User: What is the target, and where does the binder sit?

Target: MDVRRKKLLFQSEHCGIRENDFLLGRFAERRLSSLSDEQLDRYELLLKESDNDIYNWVTGRVPVPERHDHDVMAALISFAKEF

Starting binder: MSREVRRLLREFRRLLREFRRDARENGGRVDQDEANRALRLYFRLAEEYEDEYGTVDGIKPLHRELLRIRQ

Predicted structure:
Amino acid sequence: MDVRRKKLLFQSEHCGIRENDFLLGRFAERRLSSLSDEQLDRYELLLKESDNDIYNWVTGRVPVPERHDHDVMAALISFAKEF
Amino acid sequence: MSREVRRLLREFRRLLREFRRDARENGGRVDQDEANRALRLYFRLAEEYEDEYGTVDGIKPLHRELLRIRQ
Repeated sequence: MDVRRKKLLFQSEHCGIRENDFLLGRFAERRLSSLSDEQLDRYELLLKESDNDIYNWVTGRVPVPERHDHDVMAALISFAKEF
Repeated sequence: MSREVRRLLREFRRLLREFRRDARENGGRVDQDEANRALRLYFRLAEEYEDEYGTVDGIKPLHRELLRIRQ
């Protein structure tokens, strides 16, 4: 795993709220190595959002905004449903 | 089953019962803050459960029920 992916893995595991740390940390562990550079760009931008916003989008409480309405968000939502 | 998983399972089942009751009494409408609290507890349970058992298959039905009621 390269330096960029290792940094994103750490960020995913320490997102800020415990529930996101679980979801994002496990998503990063299992899926980061398979993401393209463009998908990593999308994931990195997503991680800059507030913890509560991310959680609300992933669980379907709040609609996903257009800026994050992409393949990486869909993959994360699908991943969360596996639990 | 570990003590922590049993505690979380008991607490989550209690919240789910309250959630079902509130949904019935409120005409099928659901308090979204209450649903969010229940989902937060579910994912804490799922983390501990998966760490212990390597899967969440034993609790997935609880997640599906919560999502169904929330709608």

Reply: The target is SdhE, an FAD assembly factor from Alphaproteobacteria. The 71-residue minibinder lies against a mostly helical site, where target Phe22, Leu23, Tyr55 and Phe83 offer hydrophobic surface and Arg18, Arg26, Arg30 and Arg61 offer positive charge. All structures and binding effects here are computed, not measured.

User: I'm curious whether E47V/R70Q holds the target more firmly than the parent, our best design so far.

Reply: No, far less firmly in the prediction. Binder Glu47 forms a salt bridge with target Arg18 and rests against Phe22, while binder Arg70 hydrogen-bonds to the backbone of target Thr59. The variant has no reliable placement, and either edit could be responsible.

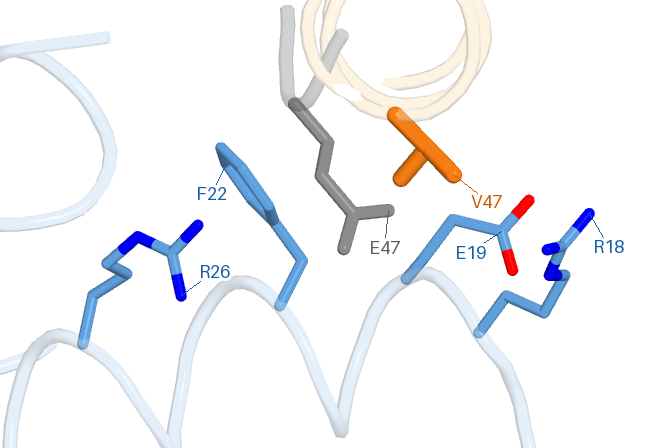
E47V near target Arg18 and Phe22, with the old side chain gray, the new one orange and target residues blue. The close-ups each come from a single predicted structure, whose polar contacts are dashed; the description keeps to bonds found in a majority of the models.

User: Should R40E/E47S go into affinity maturation?

Reply: No, it seems to undermine predicted binding severely. Binder Arg40 pairs with target Glu19 and hydrogen-bonds to Asn52 and the Tyr55 backbone. Glutamate loses those bonds and brings like charges together. Binder Ser47 still touches target Phe22 but gives up the Arg18 bridge, so both edits may contribute.

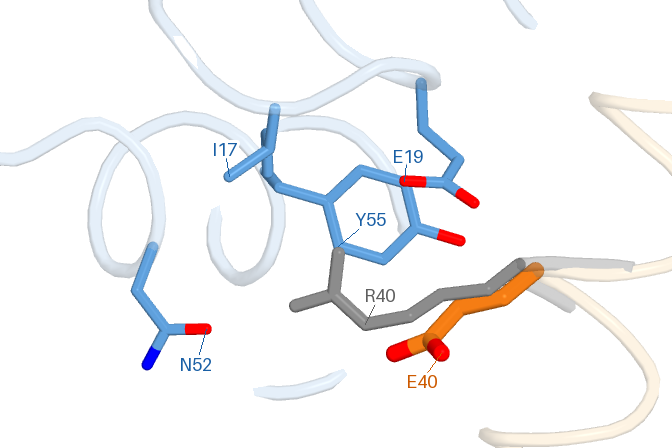
R40E near target Glu19, Asn52 and Tyr55.

User: What's the verdict on E50Q?

Reply: Unfavourable, with weaker predicted binding. Binder Glu50, in the second helix, bridges target Arg26 and Arg30. Glutamine is similar in size but neutral, and only grazes Arg30, Glu82 and Phe83. Charge probably matters here, though contacts also shift around target Arg61.

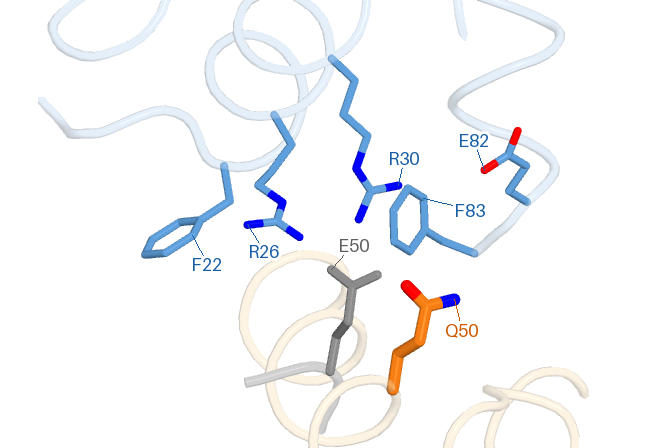
E50Q near target Arg26, Arg30 and Phe83.

User: Any binding penalty from R44Y/E47M?

Reply: Yes, a large predicted one. Binder Tyr44 replaces a like-charge encounter with target Arg18 by a hydrogen bond, which looks helpful. Binder Met47, however, keeps the contact with target Phe22 without the Arg18 bridge. Every variant lacking Glu47 so far does badly, suggesting its charge matters, but each carries another edit.

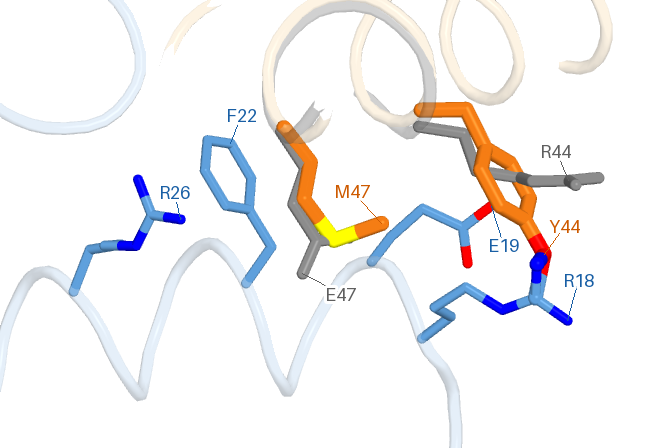
R44Y/E47M near target Arg18 and Phe22.

User: I'm deciding whether to order V56A. Does it bind better or worse than the parent?

Reply: Much worse, as modelled. Binder Val56 sits in a loop and nestles against the target's terminal Phe83. With alanine, no dependable pose emerges. The smaller side chain may leave that ring poorly supported.

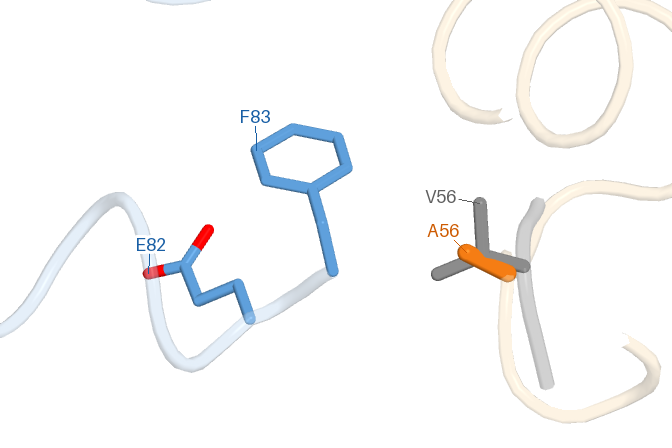
V56A near target Glu82 and Phe83.

User: Compare R70L with the parent: which binds more tightly?

Reply: The parent is predicted to. Leucine in the binder's third helix cannot make Arg70's hydrogen bond to the target's Thr59 backbone, and merely brushes Arg61. Binder Asp33 also loses its bridge to target Arg61, suggesting that this whole edge loosens.

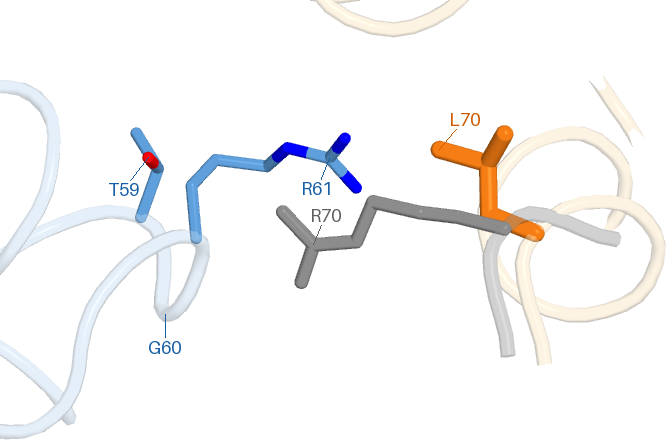
R70L near target Thr59 and Arg61.

User: Does D51L leave the target more firmly bound?

Reply: No, less firmly in the model. Binder Asp51 joins Glu50 in pairing with target Arg26. Leucine hardly reaches that arginine and cannot offset its charge, which likely explains the drop.

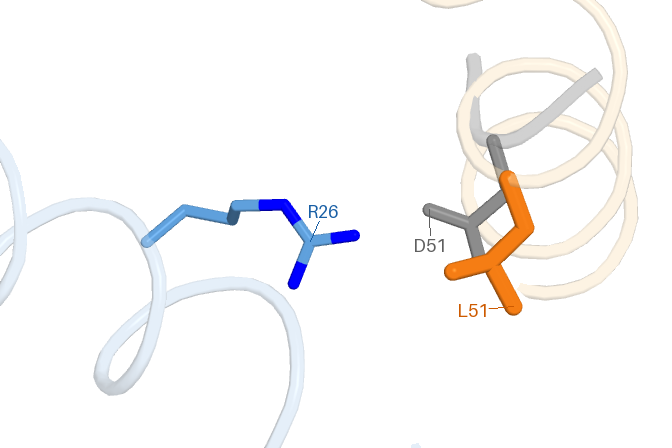
D51L near target Arg26.

User: Does E25R belong in the maturation round?

Reply: Yes, it seems to boost predicted binding, and it becomes the parent. Position 25 lies in the binder's first helix, where neither side chain makes lasting contact with the target. The contacts don't explain this gain.

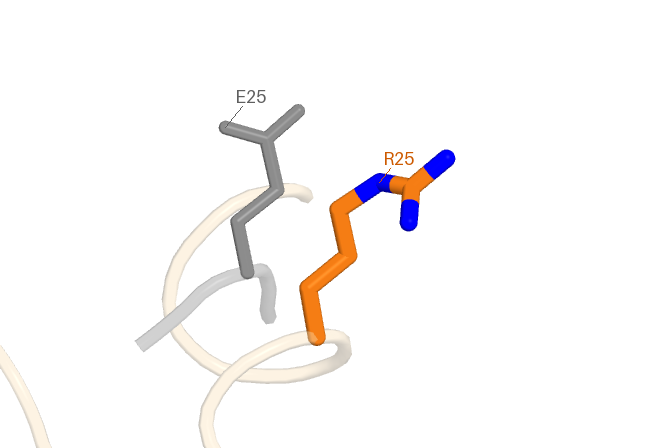
E25R, with no target residue close enough to be drawn.

User: And the verdict on Q32W?

Reply: Unfavourable: computed binding weakens. Binder Gln32, early in the second helix, only skims target Arg61, whereas tryptophan lies against it. Aromatic rings often suit arginine, so this added contact doesn't account for the loss.

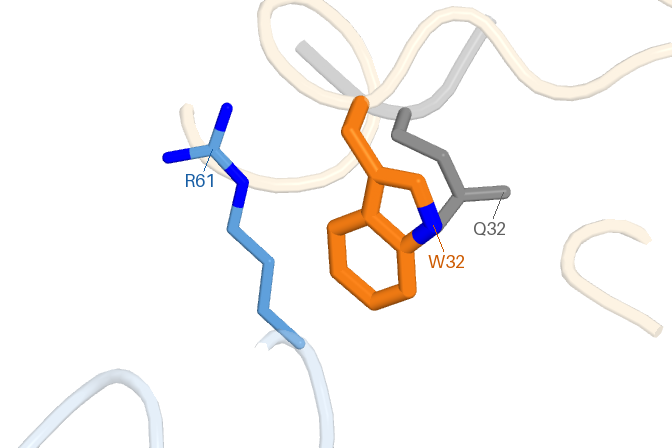
Q32W near target Arg61.

User: Is there a penalty from Q32W/E48D?

Reply: None; it's a predicted bonus, and both edits enter the parent. Binder Trp32 again rests on target Arg61. Binder Asp48 forms a salt bridge with target Arg18, which Glu48 makes in the starting design but doesn't hold in the E25R parent. Since Q32W alone does worse, E48D appears to make the difference, though it may depend on the tryptophan.

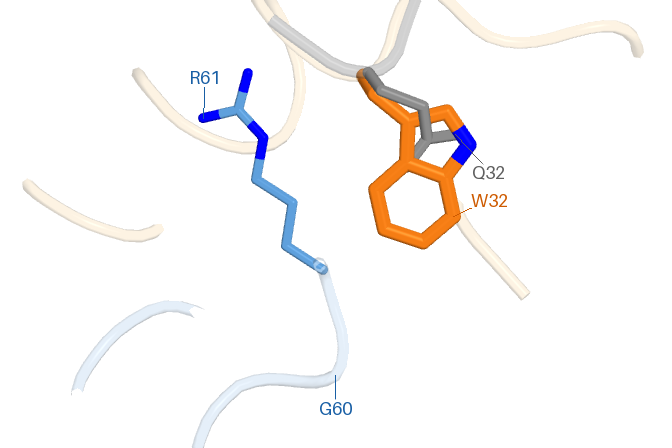
Q32W near target Gly60 and Arg61.

User: If I order R40W, should I expect better or worse binding?

Reply: Far worse, by prediction. Binder Arg40 lies along target Tyr55 while pairing with Glu19. Tryptophan is bulky and uncharged, and the model cannot settle on a pose. Losing the charge, crowding the site, or both could explain it.

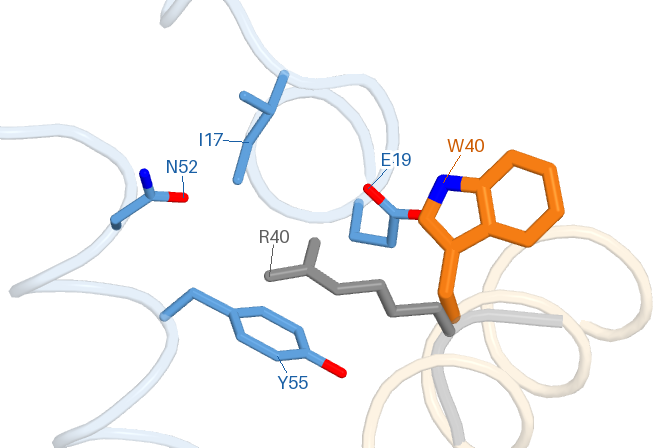
R40W laid onto the earlier design's pose, near target Glu19 and Tyr55.

User: Which binds more tightly, N36T or the parent?

Reply: The parent, in the prediction. Binder Asn36 leans against target Arg61. Threonine hydrogen-bonds to it instead, and binder Trp32 gains a backbone hydrogen bond to the same residue. These extra bonds leave the decline unexplained.

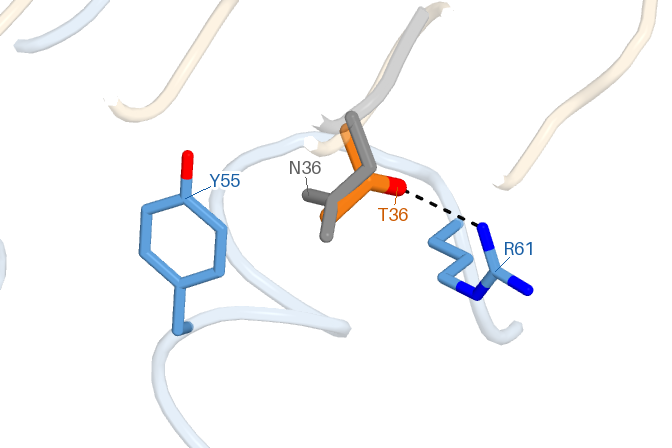
N36T near target Tyr55 and Arg61.

User: I'd appreciate your insight on whether E50V firms up the hold.

Reply: No, the predicted hold is much weaker. Valine cannot form binder Glu50's bridges to target Arg26 and Arg30, and the variant's placement is uncertain. Together with E50Q, this suggests the position needs a negative charge.

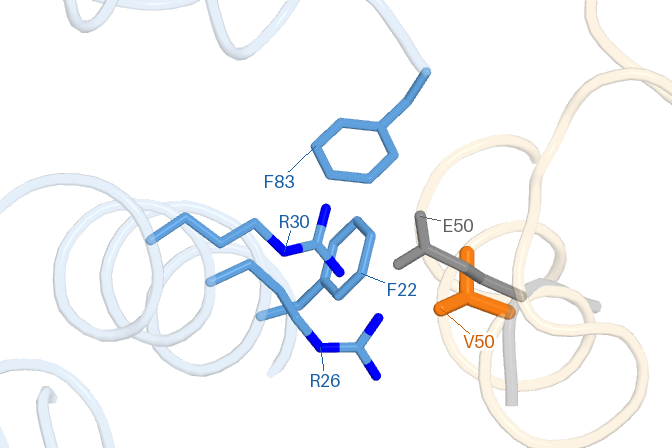
E50V laid onto the earlier design's pose, near target Arg26 and Arg30.

User: Should R40V/V56F go into maturation?

Reply: No, modelled binding falls sharply, with no trustworthy pose. The edits remove binder Arg40's bridge to target Glu19 and put a bulky ring where binder Val56 meets target Phe83. Both positions are sensitive to other single edits, so the blame can't be divided.

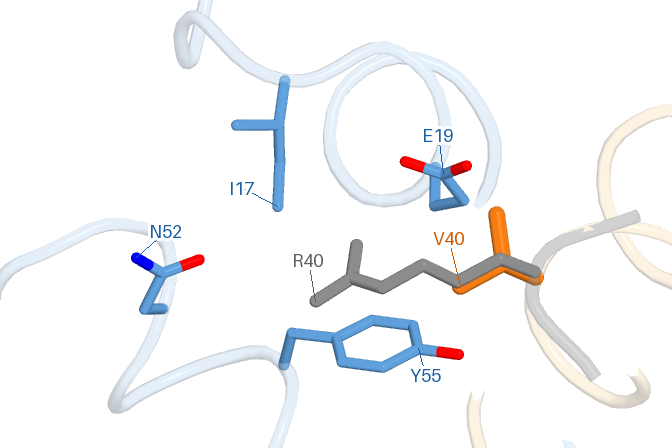
R40V laid onto the earlier design's pose, near target Glu19 and Tyr55.

User: What's your verdict on N36D?

Reply: Favourable: predicted binding improves, and the edit joins the parent. Binder Asp36 trades asparagine's contact with target Arg61 for a hydrogen bond to Tyr55. A carboxylate is a good acceptor for a tyrosine hydroxyl and may also suit the nearby positive charge, advantages that threonine lacks.

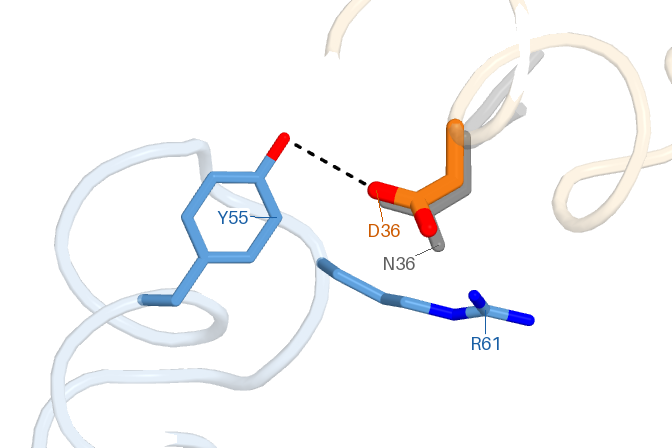
N36D near target Tyr55 and Arg61.

User: Does F43Y carry a binding penalty?

Reply: None is predicted, and no bonus either, so the parent stays. Binder Phe43 sits against target Phe22, Leu23 and Tyr55. Tyrosine keeps those contacts and adds a hydrogen bond to the Ala80 backbone, which perhaps only repays the cost of taking its hydroxyl out of water.

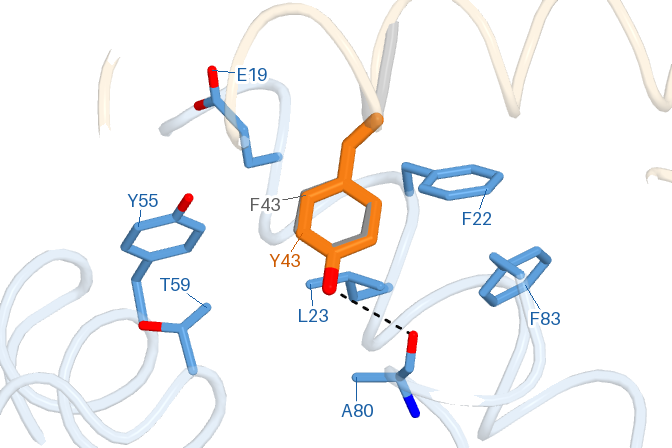
F43Y near target Phe22, Leu23, Tyr55 and Ala80.

User: Which design comes out best overall?

Reply: The one carrying E25R/Q32W/N36D/E48D. Its predicted binding is far better than the starting binder's, and its interface is modelled with confidence, although Asp48's bridge to target Arg18 is no longer a steady contact.

Final binder: MSREVRRLLREFRRLLREFRRDARRNGGRVDWDEADRALRLYFRLAEDYEDEYGTVDGIKPLHRELLRIRQ

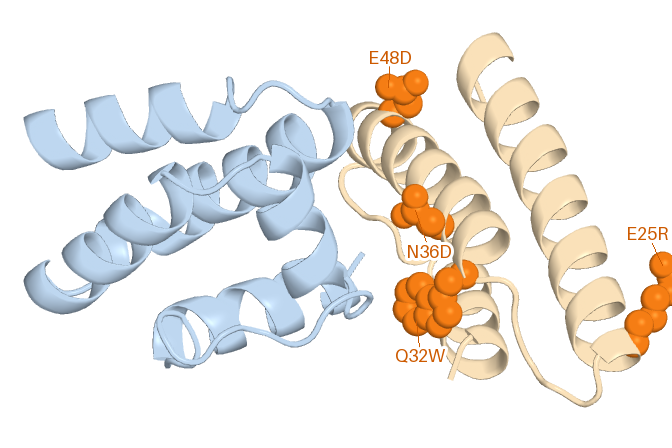
The final complex, with the target pale blue, the binder pale orange and side chains that differ from the start as orange spheres.

User: So what does this target want from a binder?

Reply: The predictions favor matched charges around a hydrophobic centre, mostly on the binder's second helix. Keep acidic binder residues at 50 and 51 for target Arg26 and Arg30, and probably Glu47 for Arg18, though it is never edited alone. Keep binder Arg40 opposite target Glu19.

At the centre, binder position 43 accepts phenylalanine or tyrosine, and Val56 suits target Phe83. At the edge, the models favor binder Asp36 facing target Tyr55 and Arg70 reaching the Thr59 backbone. Binder Arg25 helps for unclear reasons, and Trp32 is supported only alongside Asp48.

Avoid neutralising those salt bridges, shrinking Val56, or assuming that an added contact means stronger predicted binding.